# Design review: a nanobody against a BolA-like protein

The target is a BolA-like protein from the fungal class Microbotryomycetes, and the binder is a 122-residue nanobody.

Target sequence: MSSAPALGPVEQAIRQRLEESLHPTSLDITNDSSKHRHHAPMKAIGGGDGETHFTVNVVSERFEGMRVIQRHRLVNDALKPLFDAGLHALAIRAKSPKEVGGA

Starting nanobody: QVQLQESGGGLVQPGGSLRLSCSASGSTFSDFGIGWYRQALGKQRELVANINSAGSTLYIDSVKGRFTISRDNAKNMVYLQMNSLKPEDTAVYFCNALRRVKGSRTGVEKYWGQGTQVTVSS

Co-folded model of the target and the binder:
Amino acid sequence: MSSAPALGPVEQAIRQRLEESLHPTSLDITNDSSKHRHHAPMKAIGGGDGETHFTVNVVSERFEGMRVIQRHRLVNDALKPLFDAGLHALAIRAKSPKEVGGA
Amino acid sequence: QVQLQESGGGLVQPGGSLRLSCSASGSTFSDFGIGWYRQALGKQRELVANINSAGSTLYIDSVKGRFTISRDNAKNMVYLQMNSLKPEDTAVYFCNALRRVKGSRTGVEKYWGQGTQVTVSS
Repeated sequence: MSSAPALGPVEQAIRQRLEESLHPTSLDITNDSSKHRHHAPMKAIGGGDGETHFTVNVVSERFEGMRVIQRHRLVNDALKPLFDAGLHALAIRAKSPKEVGGA
Repeated sequence: QVQLQESGGGLVQPGGSLRLSCSASGSTFSDFGIGWYRQALGKQRELVANINSAGSTLYIDSVKGRFTISRDNAKNMVYLQMNSLKPEDTAVYFCNALRRVKGSRTGVEKYWGQGTQVTVSS
């Protein structure tokens, strides 16, 4: 049985902020920091948590009618304080519910 | 079912200090990430500070150097020491507990307390 990894404080904050800003119907957050651990500048911020790189797969009605660049802007705006606090990179997959329902 | 109870709120003058506590019943905190969030009147709830099961912390910039989050797993308690308080810190403060659902890549178990009021006013 694979164990559920402990949630770090950055991942917790990403989830809360996206839920408040986008009210997603689906939200999948993956910590990719281990894939980038040997890259400069991977220095610890606030305690050495290795929470610098994430992939976010978010489905929200807020994205309906938006181009991809606009969707990414909404996500980045919601998470801006976290980039100031140590989040280094974010890969975003942002879809409307209609786009997922067809898939 | 985990139940969270905050305490330690109150009225304090600018520059003062308060210590908030969060206790849990129904489960231990040891494998949860715990956070303090605050909600000012008419605003969205915002992160203040988080601490994970291993003790790593995150603070928003506006509280760094003034607030300290800590945990005592033996007592099943998490604390927020708030120093040098300012009127803009006035809010209801909520404790939040999160852990990943076993066997789930993305699912989380999430619990909120009822909140404790902090008012910073001269």

The site takes in the target's N-terminal loop from Ala4 to Gly8, the helix face from Pro9 to Glu20, a strand at Asp28 to Thr30, and the helical Pro81 and Leu82. Numbering is sequential along each chain and follows no antibody scheme.

Every structure and every verdict here comes from prediction rather than measurement. Each trial mutates the current lead, which is initially the starting nanobody.

## 1. R100F and G103V

The R100F/G103V variant is predicted to bind the target worse than the current lead. In CDR3, it trades a positive charge for an aromatic ring and a flexible glycine for a branched residue. Neither design docks reliably, so contacts cannot explain the difference. Both mutations are dropped.

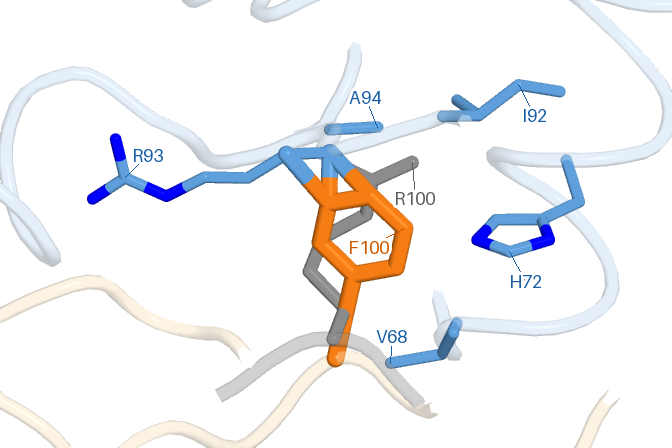
R100F near target Val68, His72 and Arg93, with the old binder laid onto the new pose (old side chain gray, new orange, target residues blue). Here and below, any dashes link polar atoms that lie close in one sampled model; the description keeps to bonds found in a majority of the models.

## 2. N52R

Carrying N52R, the modelled complex appears less stable than the current lead. A short, neutral CDR2 amide becomes a long, charged side chain. The nanobody's placement is uncertain both before and after, leaving the cause open. Asn52 stays.

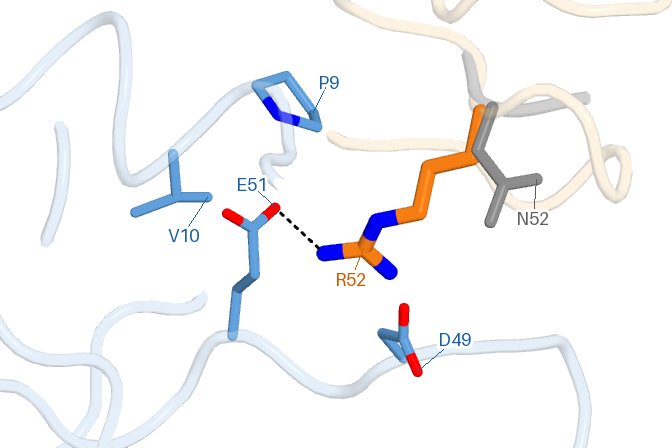
N52R near target Pro9, Val10, Asp49 and Glu51, with the old binder laid onto the new pose.

## 3. Y59F and K110H

Computationally, the binder carrying Y59F and K110H binds favorably compared with the current lead, and replaces it. A credible pose emerges, in which CDR2 Phe59 grazes target Ala85 and CDR3 His110 lightly meets target Gln16 and Glu19. Removing a hydroxyl and a lysine charge may ease the approach, but such faint contacts explain little, and neither mutation can be credited alone.

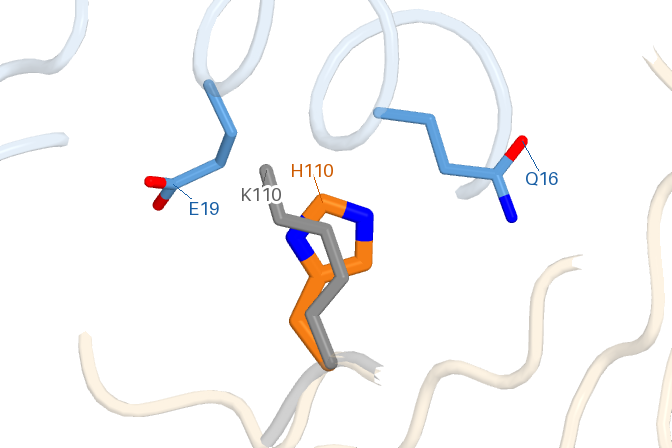
K110H near target Gln16 and Glu19, with the old binder laid onto the new pose.

## 4. S53I

The S53I variant is expected to bind worse than the current lead. CDR2 Ser53 only brushes target Ala6, yet with isoleucine the model cannot place the nanobody reliably. A branched hydrocarbon may suit this edge of the interface less well than a small polar group. Ser53 stays.

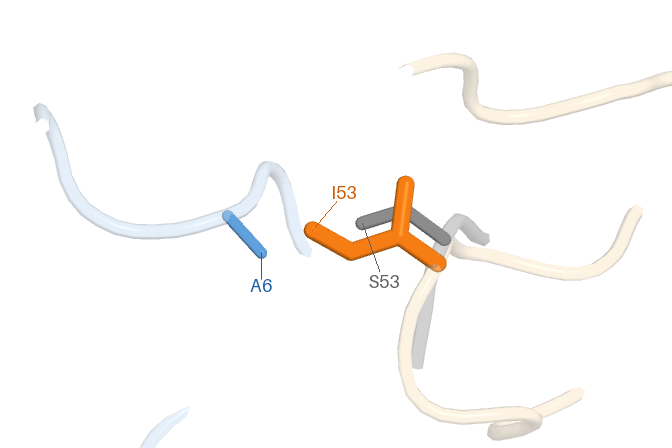
S53I beside target Ala6.

## 5. L58H and L98Y

With L58H and L98Y, the predicted complex appears far less stable than the current lead. CDR2 Leu58 lies against the nonpolar target residues Pro9, Val10 and Ala85, while CDR3 Leu98 rests on target Arg15 and Gln16. The variant has no dependable pose. More polar, rigid rings may fit either surface poorly, and both mutations are discarded.

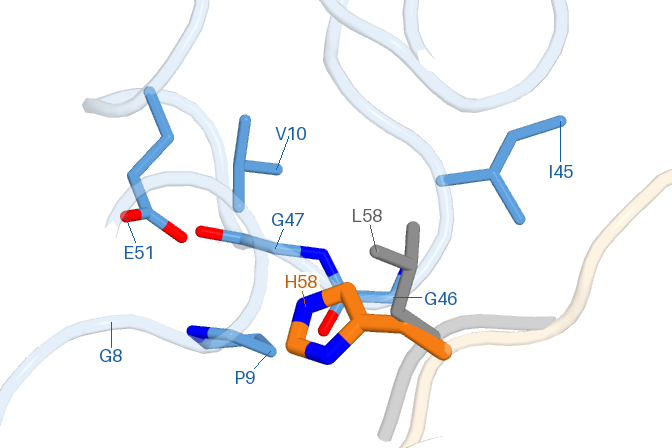
L58H near target Gly8, Pro9 and Val10, with the variant laid onto the earlier pose.

## 6. L58V

Computationally, the L58V binder binds far more favorably than the current lead, and takes its place. Val58 covers the same target Pro9, Val10 and Ala85 with one carbon fewer. Elsewhere, binder Leu47 gains contact with target Leu82, binder Asn50 meets target Pro9, and binder Asp61 forms a backbone-to-backbone hydrogen bond with target Asp84.

The shorter side chain plausibly lets its neighbors settle closer. That seems to outweigh losing the salt bridge from binder Arg45 to target Glu20 and the contact of binder Val108 with target Arg15.

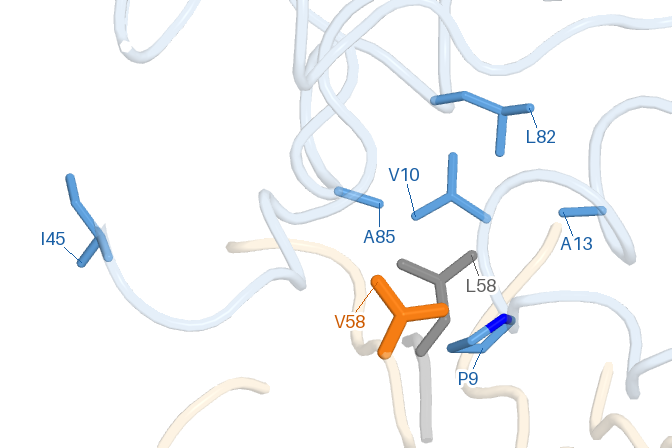
L58V among target Pro9, Val10, Ala13, Leu82 and Ala85.

## 7. S56R and V58F

The S56R/V58F variant is predicted to bind far worse than the current lead. CDR2 Ser56 sits against target Pro9, whereas arginine reaches target Asp49. Phe58 keeps target Pro9 and Ala85 but exchanges Val10 for Leu82. The pose moves, breaking hydrogen bonds from binder Ile34 to target Gln12 and from binder Asn52 to the target Leu7 backbone. The combined bulk probably displaces CDR2, and neither mutation is kept.

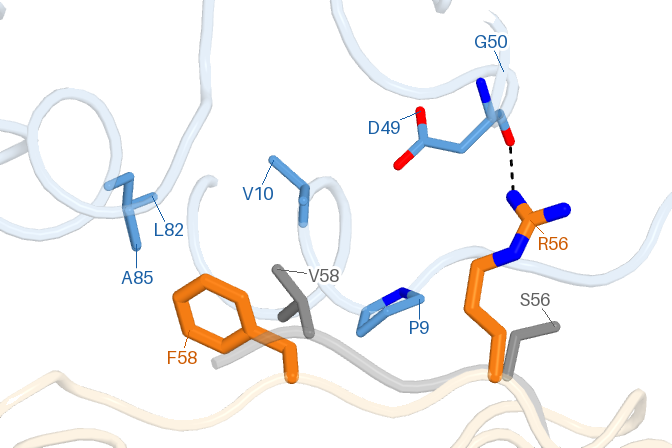
V58F and S56R with target Pro9, Val10, Asp49, Leu82 and Ala85.

## 8. G33L

Carrying G33L, the modelled complex appears far less stable than the current lead. CDR1 Gly33 makes only glancing contact with target Gln12, and leucine leaves the nanobody without a convincing placement. The likely reading is that, among its present neighbors, a large side chain has no room. The lead is unchanged.

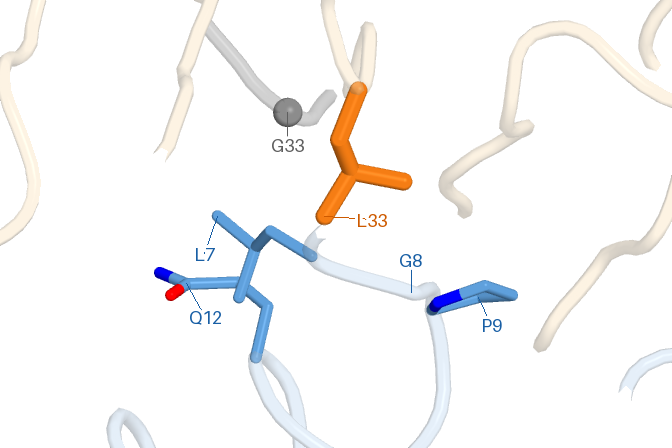
G33L beside target Leu7, Gly8, Pro9 and Gln12.

## 9. N52D and L98A

Computationally, the N52D/L98A binder binds much less favorably than the current lead. Asn52 hydrogen-bonds to the target Leu7 backbone and leans on target Pro9, while aspartate, whose charged side chain cannot donate a hydrogen bond, holds no lasting contact. Ala98 meets target Gln12 in place of Arg15 and Gln16. The nanobody repositions and gains hydrogen bonds to target Gln12, Gln16 and Asp28, but loses others, including that from binder Asn50 to the target Pro9 backbone. Both mutations are dropped.

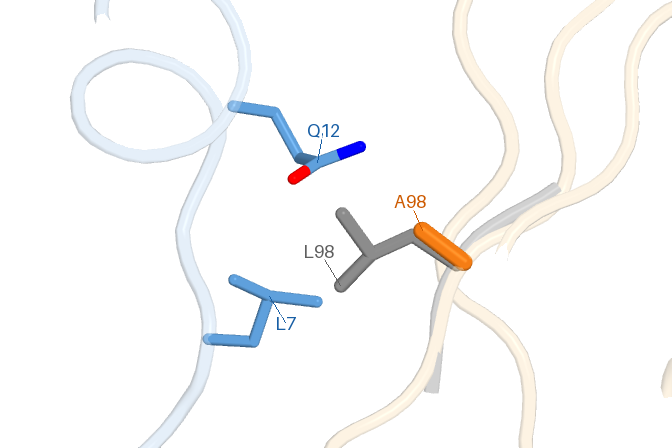
L98A near target Leu7 and Gln12, with the old binder laid onto the new pose.

## 10. N52Q and S56D

The N52Q/S56D variant is expected to bind far worse than the current lead. Both original residues touch target Pro9, with Asn52 also bonding to the target Leu7 backbone, and the variant no longer docks reliably. Glutamine may hold its amide too far out, or aspartate may put an unwelcome charge beside the proline ring. Neither is retained.

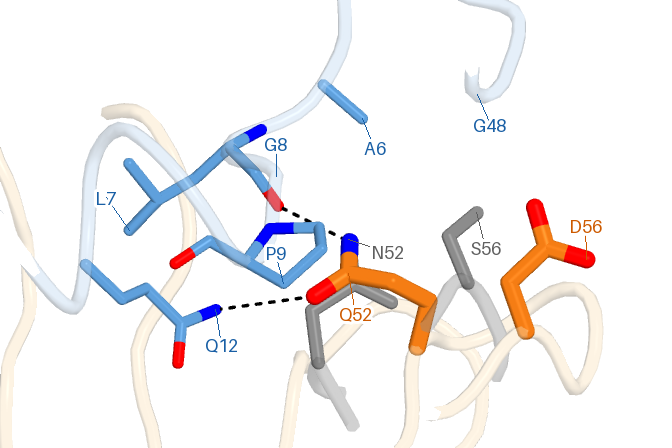
N52Q and S56D near target Leu7, Gly8, Pro9 and Gln12.

## 11. G33L and L98G

With G33L and L98G, the predicted complex appears more stable than the current lead, and both mutations carry forward. Leu33 spreads across target Leu7, Gly8, Pro9 and Gln12, where glycine scarcely reached Gln12. Gly98 gives up target Arg15 and Gln16 and just skims Leu7.

The pose adjusts: binder Tyr37 replaces binder Ile34 as a hydrogen-bond partner of target Gln12, binder Leu47 moves from target Leu82 to Gln16, and binder Thr106 bonds to target Asp28. Since G33L alone fares badly, removing the side chain at binder position 98 probably makes room for Leu33. L98G alone is untested.

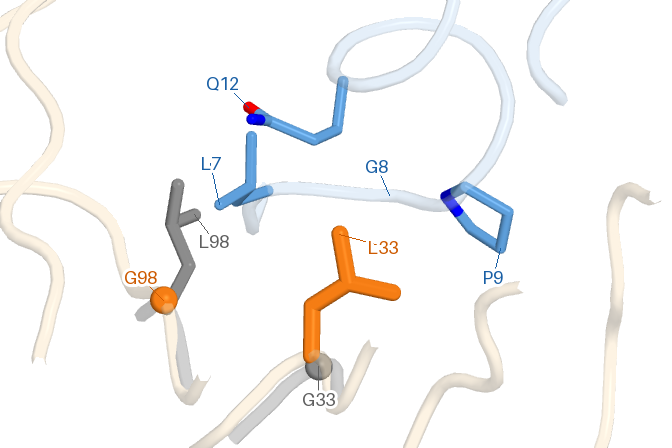
G33L and L98G with target Leu7, Gly8, Pro9 and Gln12, the old binder laid onto the new pose.

## 12. N50Y and V58I

Computationally, the binder carrying N50Y and V58I binds far less favorably than the current lead. CDR2 Asn50 touches target Pro9 and hydrogen-bonds to its backbone, while Val58 covers target Pro9 and Val10. Enlarging both leaves no trustworthy pose. Loss of the amide or crowding around the proline could be responsible, and the pair is discarded.

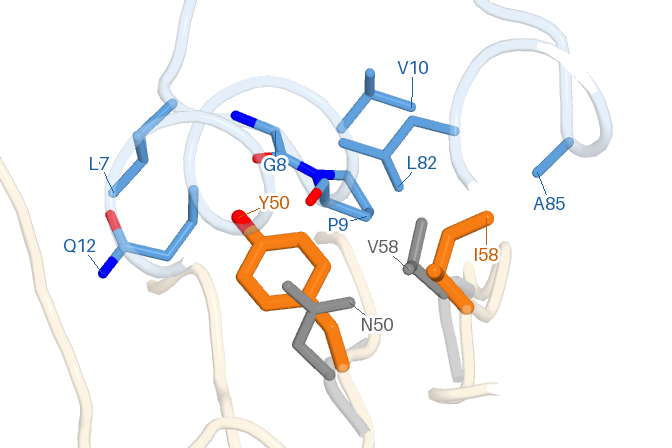
V58I and N50Y near target Pro9, Val10 and Gln12, with the variant laid onto the earlier pose.

## 13. V58F and H110Q

The V58F/H110Q variant is predicted to bind worse than the current lead. Phe58 keeps target Pro9 and adds Ala13, Leu82 and Ala85, but leaves Val10. Gln110 turns a faint contact with target Gln12 into a hydrogen bond, while binder Tyr37 loses its bond to that residue. The polar change looks like a simple exchange, and the ring's wider reach may not mean a better fit. Neither mutation is kept.

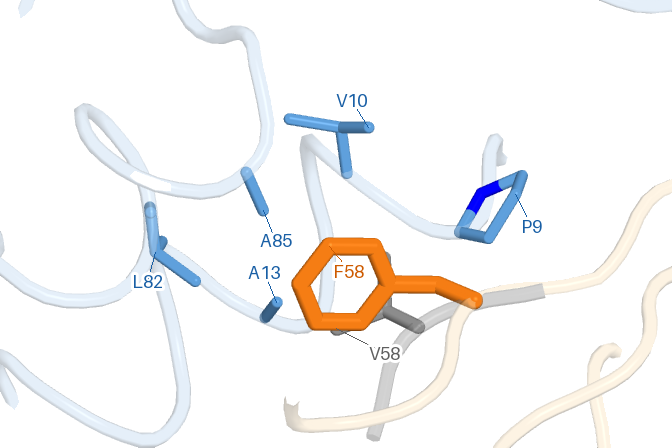
V58F among target Pro9, Val10, Ala13, Leu82 and Ala85.

## 14. N52L and R99M

Carrying N52L and R99M, the modelled complex appears much less stable than the current lead. Asn52 rests against target Pro9 and CDR3 Arg99 hardly reaches target Leu7. With both made hydrophobic, the docking becomes uncertain. These polar residues may support the loops' shapes, though their modest contacts do not explain so large a loss. Both stay.

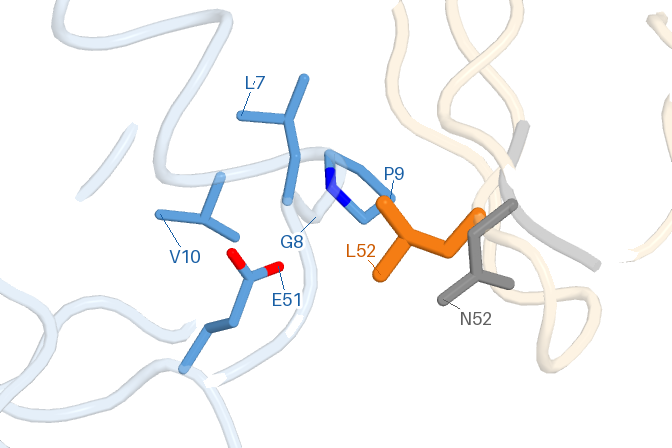
N52L near target Leu7, Gly8, Pro9 and Val10, with the variant laid onto the earlier pose.

## 15. R100K

Computationally, the R100K binder binds far less favorably than the current lead. Arg100 forms a salt bridge with target Glu11, hydrogen-bonds to the target Pro5 backbone and lies against target Ala4, despite the like charge of target Arg15 nearby. Lysine keeps the salt bridge but trades the Ala4 and Pro5 contacts for target Ala6 and Leu7. Positive charge alone seems insufficient, and Arg100 stays.

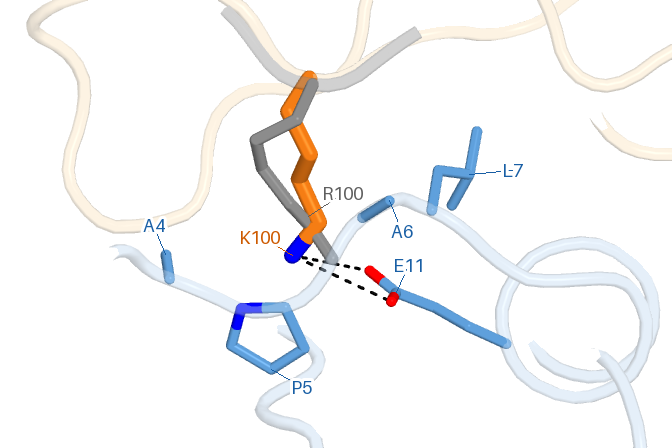
R100K with target Ala4, Pro5, Ala6, Leu7 and Glu11.

## 16. S56A and R100K

The S56A/R100K variant is expected to bind far worse than the current lead. Binder position 56 only grazes target Pro9 as either residue. Lys100 now keeps both the target Glu11 salt bridge and the Pro5 hydrogen bond, but again misses Ala4. Binder Arg105 pairs with target Asp28 as binder Thr106 lets go, and binder Val108 leaves target Arg15.

Losing the Pro5 bond therefore cannot explain both lysine results. Arginine's reach and flat guanidinium group may be what matters. Both mutations are dropped.

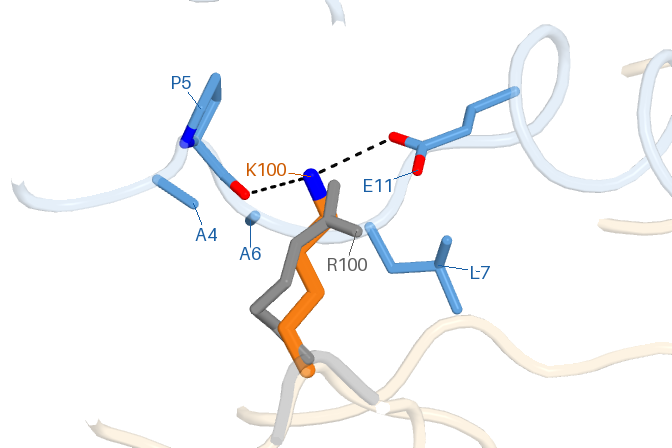
R100K beside target Ala4 to Leu7 and Glu11.

## 17. L33M and G98A

With L33M and G98A, the predicted complex appears less stable than the current lead. Methionine touches the same target residues as leucine, and Ala98 meets target Gln12 where glycine skimmed Leu7. The nanobody moves, however, losing hydrogen bonds from its Tyr37 to target Gln12 and from its Asn50 to the target Pro9 backbone. New bonds from binder Gln44 and His110 apparently do not compensate. The 33/98 pair seems sensitive to size and shape, and the lead stands.

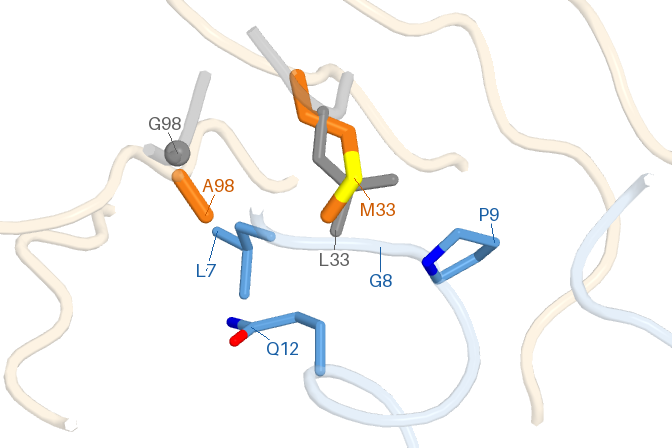
L33M and G98A with target Leu7, Gly8, Pro9 and Gln12.

## 18. N52W

Computationally, the N52W binder binds much less favorably than the current lead. The small amide against target Pro9 becomes a bulky indole, and no reliable pose remains. Space beside the proline is probably too limited, so Asn52 is retained.

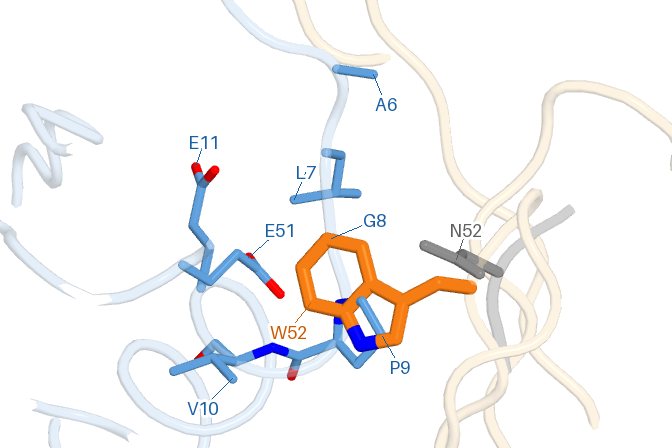
N52W near target Leu7, Gly8, Pro9 and Val10, with the variant laid onto the earlier pose.

## The final design and what the target wants

The best design comes from trial 11 and carries G33L, L58V, Y59F, L98G and K110H. It is predicted to bind far better than the starting nanobody, with moderate confidence in the modelled interface.

Final nanobody: QVQLQESGGGLVQPGGSLRLSCSASGSTFSDFLIGWYRQALGKQRELVANINSAGSTVFIDSVKGRFTISRDNAKNMVYLQMNSLKPEDTAVYFCNAGRRVKGSRTGVEHYWGQGTQVTVSS

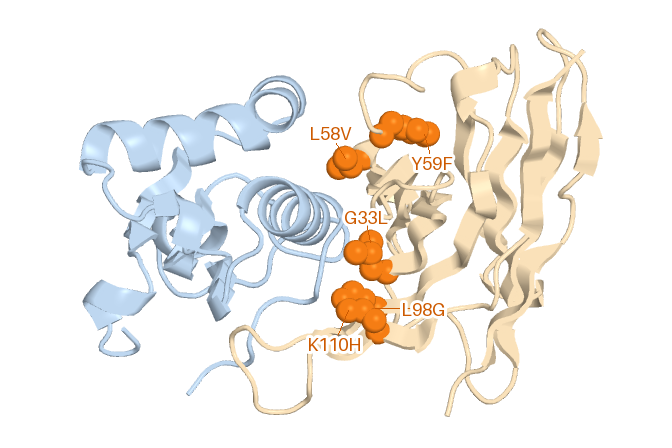
The final complex, with the target pale blue, the binder pale orange and side chains that differ from the start as orange spheres.

The predictions favor a close fit around target Pro9, supplied by binder Leu33, Asn50, Asn52 and Val58. A compact hydrophobic valine at 58 gives the clearest isolated gain. Small, neutral amides suit 50 and 52: every variant replacing either fares worse, although only N52R and N52W are tested alone. Leucine at 33 is favored when paired with glycine at 98.

Beyond that core, the predictions favor arginine at binder position 100, spanning target Ala4, Pro5 and Glu11. Binder Tyr37 and Thr106 hydrogen-bond to target Gln12 and Asp28, respectively, while binder Leu47 and Val108 add nonpolar contact along the helix. These supporting roles rest on modelled contacts alone. Binder Phe59 and His110 are favored as a pair, for unclear reasons.

The predictions argue against adding bulk or charge to CDR2 around target Pro9, placing leucines at both binder positions 33 and 98, and treating lysine as a substitute for binder Arg100.